Interviewer: The target is a conjectural molybdenum-pterin-binding protein from Aquificota: MKKNEIKYKVWLEKDGEIIIGLGRDELLRKVQETGSIKKAAESIGISYKKALEYIKAMEKRTGKKLVETKRGGKERGGSSLTEEALILLNRFEKIKKDFDSLVRKLESNG

The starting binder is a nanobody: ELQLVESGGGLVQAGGSLTVSCAASGFAIEYHAVGWSRQAPGKERELVAGIINERTILYADTVKGRFTISRDNAKNTLYLQMNSLKPEDTAMYYCARIVGVQGNKVRFGYWGQGTQVTVSG

Backbone model:
Amino acid sequence: MKKNEIKYKVWLEKDGEIIIGLGRDELLRKVQETGSIKKAAESIGISYKKALEYIKAMEKRTGKKLVETKRGGKERGGSSLTEEALILLNRFEKIKKDFDSLVRKLESNG
Amino acid sequence: ELQLVESGGGLVQAGGSLTVSCAASGFAIEYHAVGWSRQAPGKERELVAGIINERTILYADTVKGRFTISRDNAKNTLYLQMNSLKPEDTAMYYCARIVGVQGNKVRFGYWGQGTQVTVSG
Repeated sequence: MKKNEIKYKVWLEKDGEIIIGLGRDELLRKVQETGSIKKAAESIGISYKKALEYIKAMEKRTGKKLVETKRGGKERGGSSLTEEALILLNRFEKIKKDFDSLVRKLESNG
Repeated sequence: ELQLVESGGGLVQAGGSLTVSCAASGFAIEYHAVGWSRQAPGKERELVAGIINERTILYADTVKGRFTISRDNAKNTLYLQMNSLKPEDTAMYYCARIVGVQGNKVRFGYWGQGTQVTVSG
């Protein structure tokens, strides 16, 4: 039998409420990359309505604006990540990288 | 008391190389989007390079393949290695926090006083 592969999930909570992780981080990354909540939702396989719900929940739980949306009178409307969202993503990515390193270490030892 | 202090600018011949650096204090660059912009006289400030997060590094098309952005989190310092310099790279170079991102467009917030890079010849 081939050796088992270690899988994990990580997310951050505050007062029992999810702040980020479990797809919410990927949603924000896709908003950053595409400039569009709709395109970001499509790329991760959720509805636009669900994407808005995730963003609003994160904003409520952090008390910070994470995505700014601008209606473009000239088709350049779209969504951008705020500095607060960039900071949140950076912190979460560091946590995930540390877990990835641990997994690699554990798999190489066994 | 956020501070960003650029250094390492100077005069360099076309085709040459130069590294500029930015010492940050008052925040940890490891957790922030940071980058370099530049402004030539009479022109708008433009993005040169940015580290958005561990996975996303942006470069202006005009510098791709020639410039490399990097950081040393232990020293809280951001770097820009500039190779194959051209006279049109002459500008004041600013280190800054990136406070908004939409695709490959960034908005810079806080920034330092800058360091002059002059490419002759």

Where do they meet?

Designer: At the target helices carrying Gln32 and Glu83 through Lys97, and the strand around Ser80. Numbering is sequential along each chain. All structures and outcomes here are predictions, with no binding measurements behind them.

Interviewer: What does p.Ile52Thr/p.Gly100Val do to the nanobody?

Designer: It ranks far worse than the start, which stays. Ile52 in CDR2 rests against target Gln32, while Gly100 in CDR3 grazes target Leu81 and Leu86. The variant has no reliable pose, so neither substitution can be singled out.

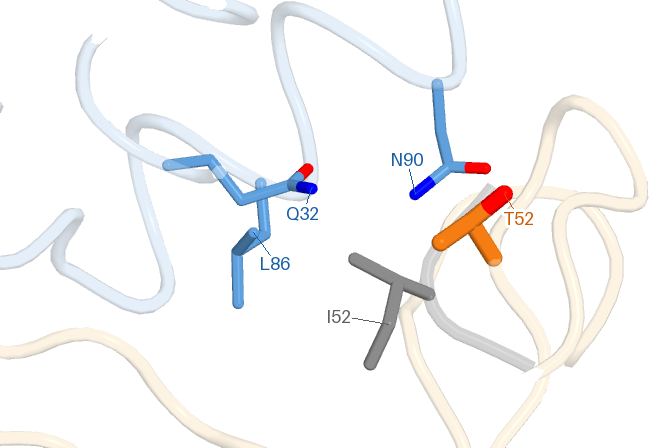
p.Ile52Thr overlaid on the earlier pose, old side chain gray and new orange, with target Gln32, Leu86 and Asn90 in blue. These views use one predicted model apiece and draw its polar contacts as dashes; the discussion ignores those that don't recur across predictions.

Interviewer: And p.Ala28Glu/p.Asn53Tyr?

Designer: This ranks better and becomes the running best. Asn53 lay against target Asn90; tyrosine also reaches target Arg29, Leu86 and Leu89 and hydrogen-bonds to Gln32. Its ring plausibly suits those hydrophobic leucines. Position 28 in CDR1 makes no lasting contact either way, so Tyr53 is the likelier contributor.

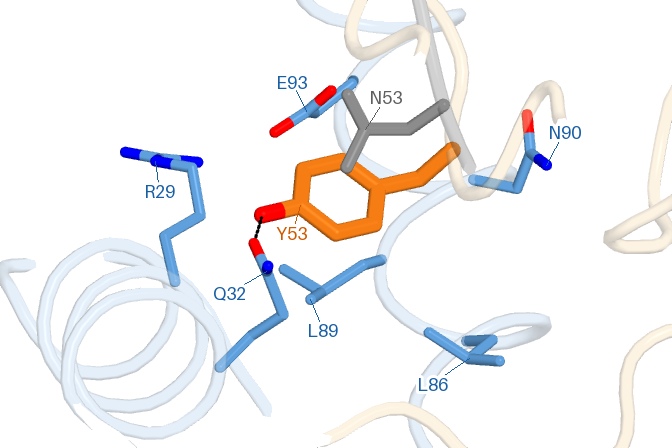
p.Asn53Tyr with target Arg29, Gln32, Leu86 and Leu89.

Interviewer: How about p.Tyr53Glu/p.Gly100Tyr?

Designer: It ranks far worse and cannot be placed reliably. A charge beside the target's leucines may be costly, as may a ring replacing glycine.

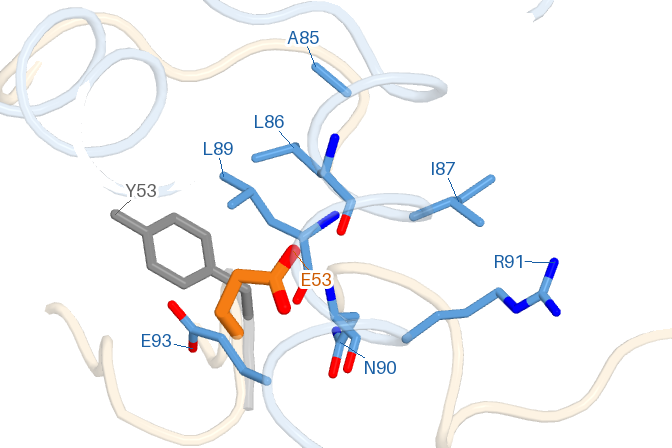
p.Tyr53Glu overlaid on the earlier pose, with target Leu86, Leu89 and Glu93.

Interviewer: What of p.Tyr53Asn/p.Ile98Val?

Designer: That ranks worse. Asparagine only brushes target Gln32 and Asn90, while position 98 stays marginal, suggesting that the ring's packing is missed.

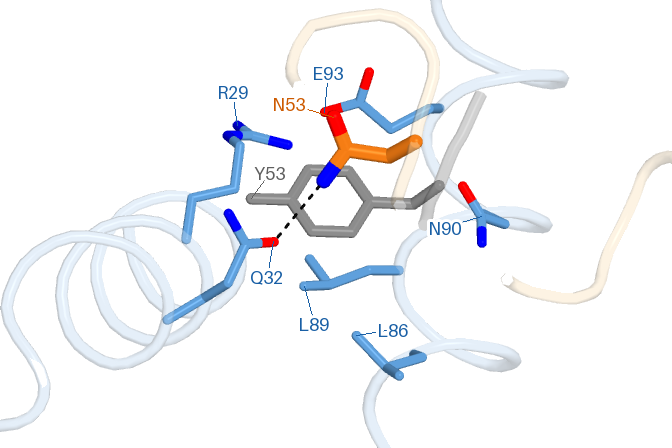
p.Tyr53Asn with target Gln32, Leu89 and Asn90.

Interviewer: And p.Arg55Thr/p.Arg97His?

Designer: The variant ranks far worse, with no dependable pose. In the running best, Arg55 forms a salt bridge with target Asp100, and Arg97 with target Glu83. Neither shorter replacement is likely to preserve that pairing.

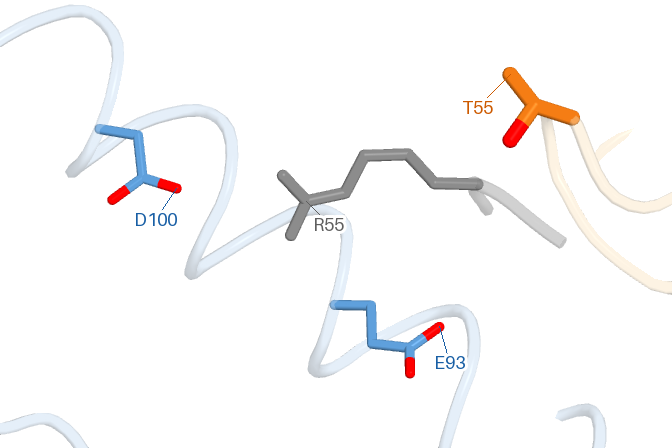
p.Arg55Thr with target Glu93 and Asp100.

Interviewer: How does p.Tyr53Asn/p.Gln102Val fare?

Designer: Far worse. Asn53 meets target Asn90 and Glu93 but leaves the leucines. Val102 keeps target Ser80 but loses Ser79 and the hydrogen bond to Gly77's backbone, which its nonpolar side chain cannot make.

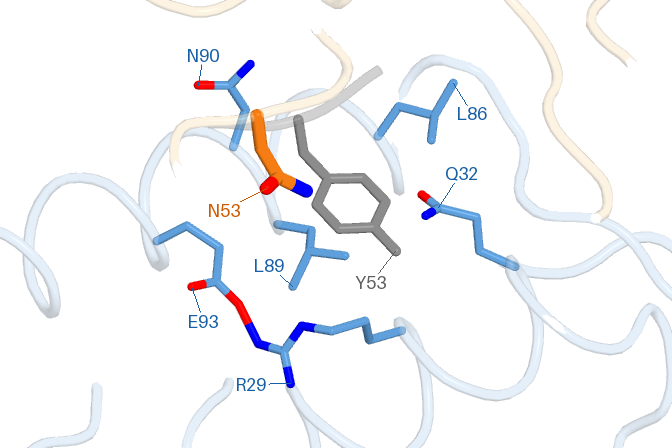
p.Tyr53Asn with target Leu86, Asn90 and Glu93.

Interviewer: And p.Tyr53Leu/p.Arg97Ala?

Designer: It ranks worse. Of tyrosine's target partners, leucine retains only Leu89, and alanine gives up the salt bridge to target Glu83. A new bridge from binder Glu28 to target Arg91 apparently cannot compensate.

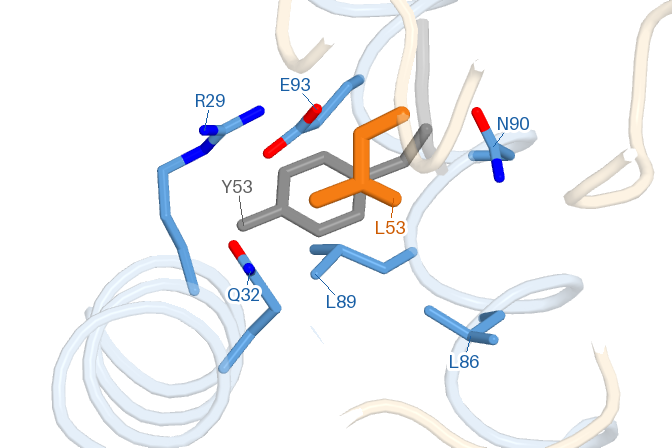
p.Tyr53Leu with target Gln32, Leu86 and Leu89.

Interviewer: What happens with p.Glu30Phe/p.Ile52Asn?

Designer: It ranks far worse, and no trustworthy pose emerges. The substitutions remove the charge paired with target Lys94 and the hydrophobic side chain against target Gln32; either could matter.

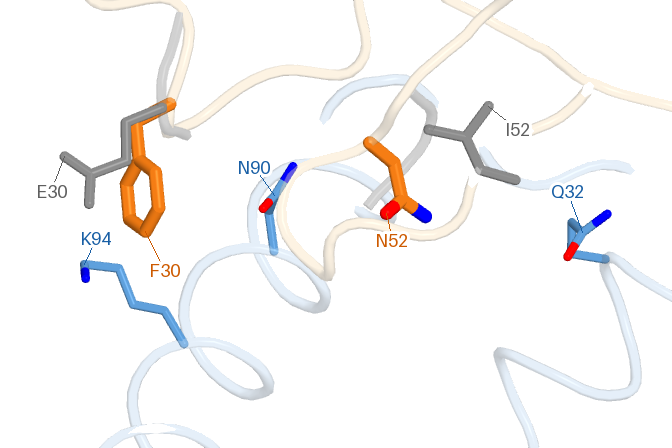
p.Glu30Phe/p.Ile52Asn with target Gln32, Asn90 and Lys94.

Interviewer: And p.Tyr31Leu/p.Gly103His?

Designer: It ranks about level, so the running best stands. Leu31 loses tyrosine's packing against target Arg91 and Lys94. His103 keeps glycine's backbone bonds to target Gln32, leans on Thr34, and hydrogen-bonds to the backbone of Glu33 and Thr34. Gain and loss may cancel.

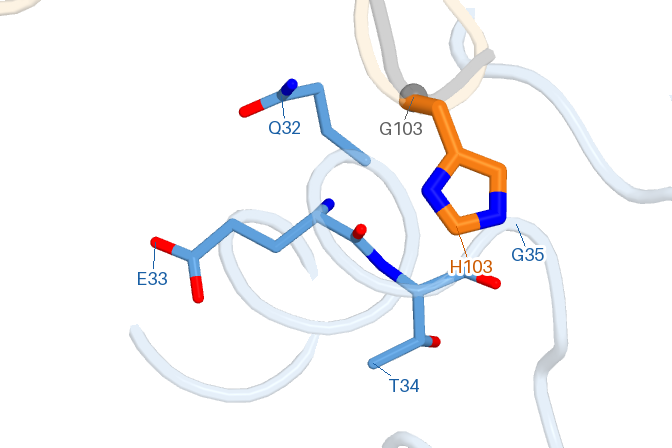
p.Gly103His with target Gln32, Glu33 and Thr34.

Interviewer: What about p.Ile29Leu/p.Tyr53Asn?

Designer: This ranks worse. Binder position 29 has no stable contact before or after, while Asn53 again merely skims the target, pointing to the lost tyrosine.

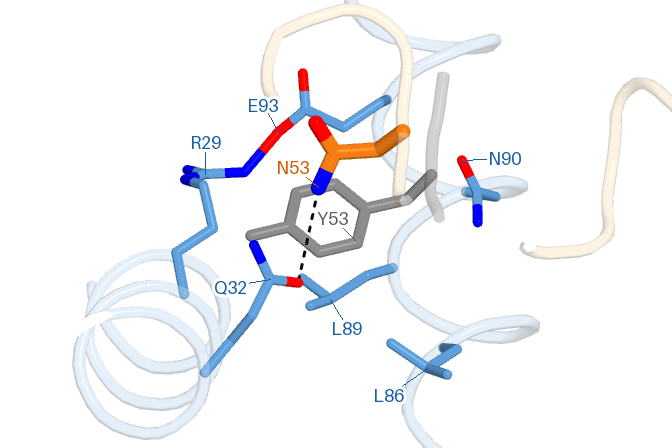
p.Tyr53Asn with target Arg29, Gln32 and Asn90.

Interviewer: And p.Gly100Gln/p.Gly103Gln?

Designer: The pair ranks better and is carried forward. Where glycine hardly made contact, Gln100 hydrogen-bonds to target Glu68 and Ser80, although binder Arg107 loses its salt bridge to Glu68. Gln103 keeps the bonds to target Gln32, lies against Thr34 and Gly35, and bonds to Thr34's backbone. Flexible amides seem suited to these polar surfaces.

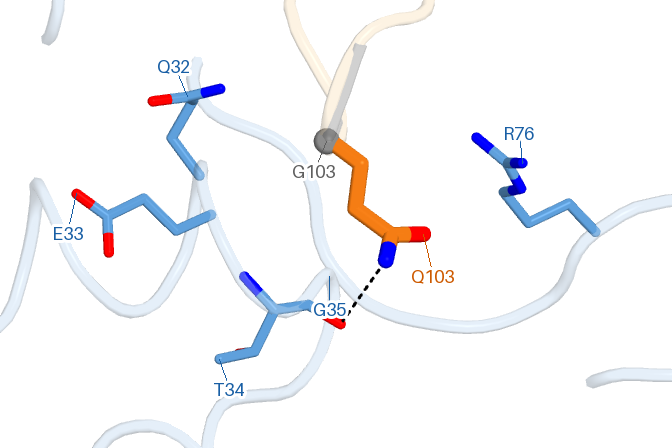
p.Gly103Gln with target Gln32, Thr34 and Gly35.

Interviewer: How does p.Tyr53Asn/p.Gln103Gly compare?

Designer: It ranks worse. Both positions still hydrogen-bond to target Gln32, but their packing against the target's leucines, Thr34 and Gly35 disappears.

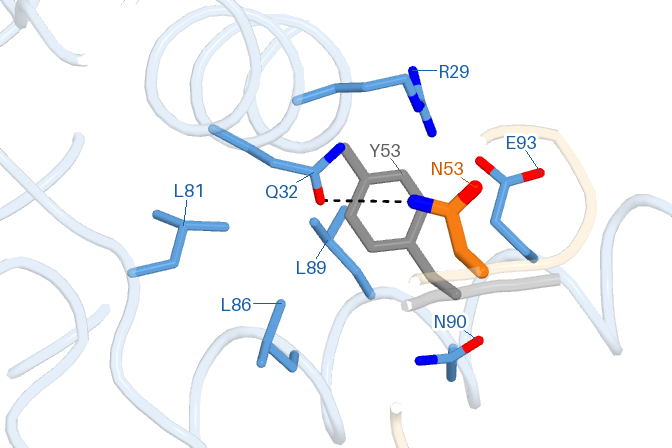
p.Tyr53Asn with target Gln32, Leu81 and Leu86.

Interviewer: And p.Glu54Tyr/p.Thr56Phe?

Designer: It ranks better, giving a new running best. Tyr54 forgoes the salt bridge with target Lys97 but still lies along Glu93 and Lys97, and its backbone hydrogen bond shifts from target Asn90 to Glu93. Phe56 covers target Gln32, which threonine only grazed. These CDR2 rings may fit well against long polar side chains, though their contributions cannot be separated.

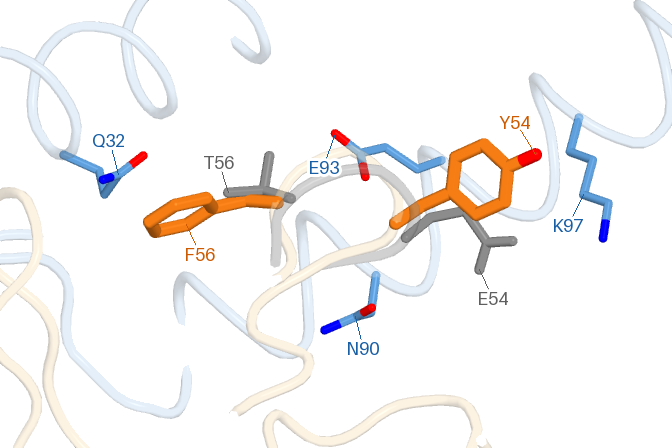
p.Glu54Tyr/p.Thr56Phe with target Gln32, Glu93 and Lys97.

Interviewer: What does p.Tyr53Asn/p.Gln103Gly do on this background?

Designer: Again it ranks worse. Both positions are reduced to hydrogen bonding with target Gln32, and Gln103's bond to target Arg76 goes. The neighboring rings apparently cannot make up for it.

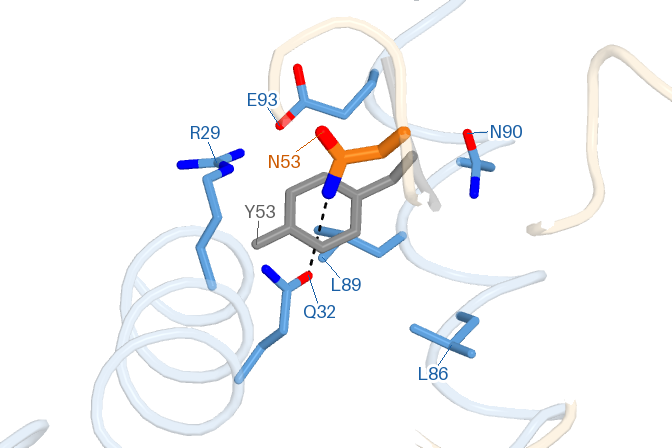
p.Tyr53Asn with target Gln32, Leu89 and Glu93.

Interviewer: And p.Tyr31Val/p.Ile98Phe?

Designer: That ranks far worse, leaving the pose uncertain. Valine may fall short of target Arg91 and Lys94, and phenylalanine may crowd target Glu83 and Leu86, which Ile98 lightly touches.

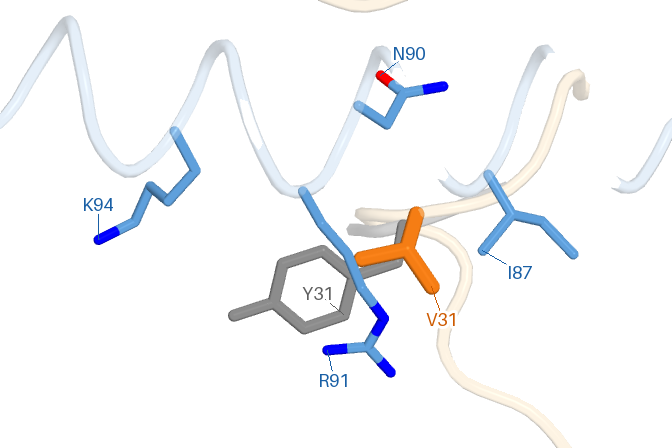
p.Tyr31Val overlaid on the earlier pose, with target Arg91 and Lys94.

Interviewer: What of p.Ala33Gly/p.Phe56Ile?

Designer: It ranks worse. Glycine lacks the methyl group that sat on target Leu86, and isoleucine scarcely reaches target Gln32. Binder Ile98 now meets Leu86, seemingly without offsetting those losses.

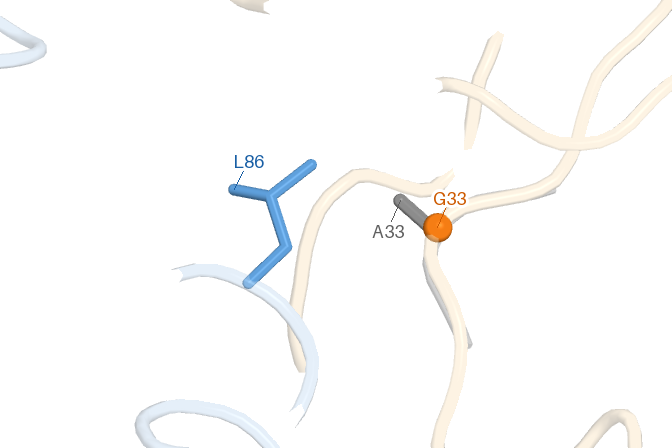
p.Ala33Gly with target Leu86.

Interviewer: And p.Tyr53Asn/p.Tyr54Gly?

Designer: This variant ranks worse too. Asn53 holds only target Gln32 and Leu89. Gly54 bonds through its backbone to target Asn90 but has no side chain to lay along Glu93 and Lys97.

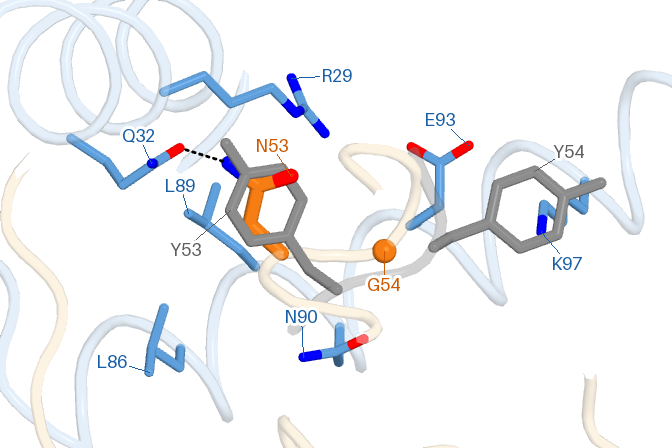
p.Tyr53Asn/p.Tyr54Gly with target Gln32, Leu89, Glu93 and Lys97.

Interviewer: How about p.Tyr53Ile/p.Tyr54Arg?

Designer: It ranks worse. Ile53 meets target Arg29, Leu89 and Asn90 but loses Gln32, Leu86 and Glu93. Arg54 keeps target Glu93 but leaves Lys97, perhaps because like charges repel.

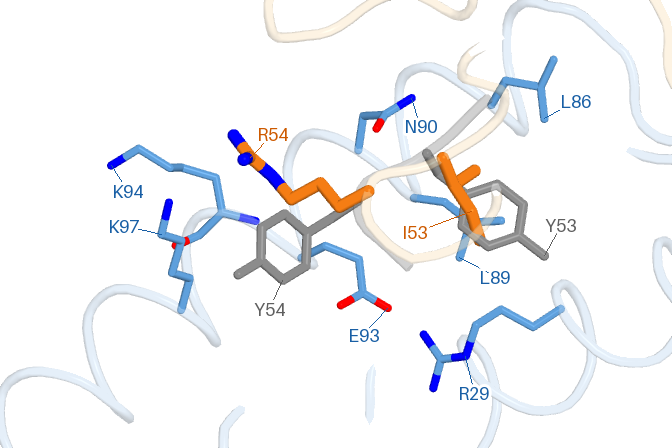
p.Tyr53Ile/p.Tyr54Arg with target Arg29, Leu89, Glu93 and Lys97.

Interviewer: Which design is best overall?

Designer: The one carrying p.Ala28Glu/p.Asn53Tyr/p.Glu54Tyr/p.Thr56Phe/p.Gly100Gln/p.Gly103Gln. It ranks far better than the start, with a confidently predicted interface: ELQLVESGGGLVQAGGSLTVSCAASGFEIEYHAVGWSRQAPGKERELVAGIIYYRFILYADTVKGRFTISRDNAKNTLYLQMNSLKPEDTAMYYCARIVQVQQNKVRFGYWGQGTQVTVSG

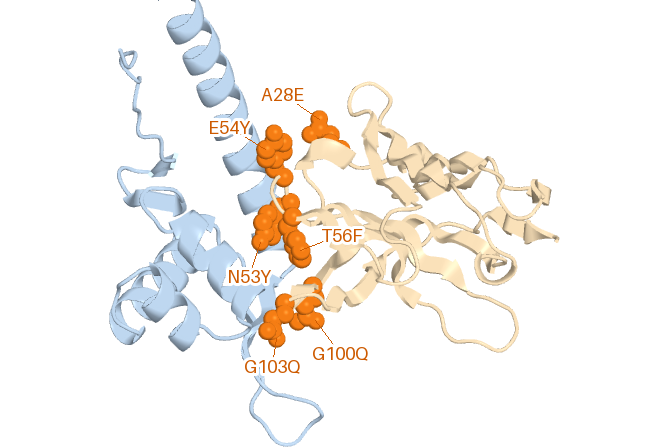
The final complex, target pale blue and binder pale orange, with side chains that differ from the start as orange spheres.

Interviewer: What does this target want from a binder?

Designer: The predictions favor an aromatic CDR2: Tyr53 against target Leu86 and Leu89 and bonded to Gln32, Tyr54 along target Glu93 and Lys97, and Phe56 on target Gln32. In CDR3 they favor long, neutral hydrogen-bonding side chains at 100, 102 and 103. Beside these, binder Val99 and Val101 pair their backbones with target Glu83 and Leu81, and binder Arg97 bridges to Glu83. Binder Glu30 and Tyr31 cover target Lys94, while binder Ala33 and Ile52 give target Leu86 nonpolar partners.

Substitutions come in pairs here, so each position's preference is an inference, best supported at 53, where every variant replacing tyrosine ranks lower. The predictions argue against trading away the CDR2 rings, removing Arg97's charge, or making position 52 polar.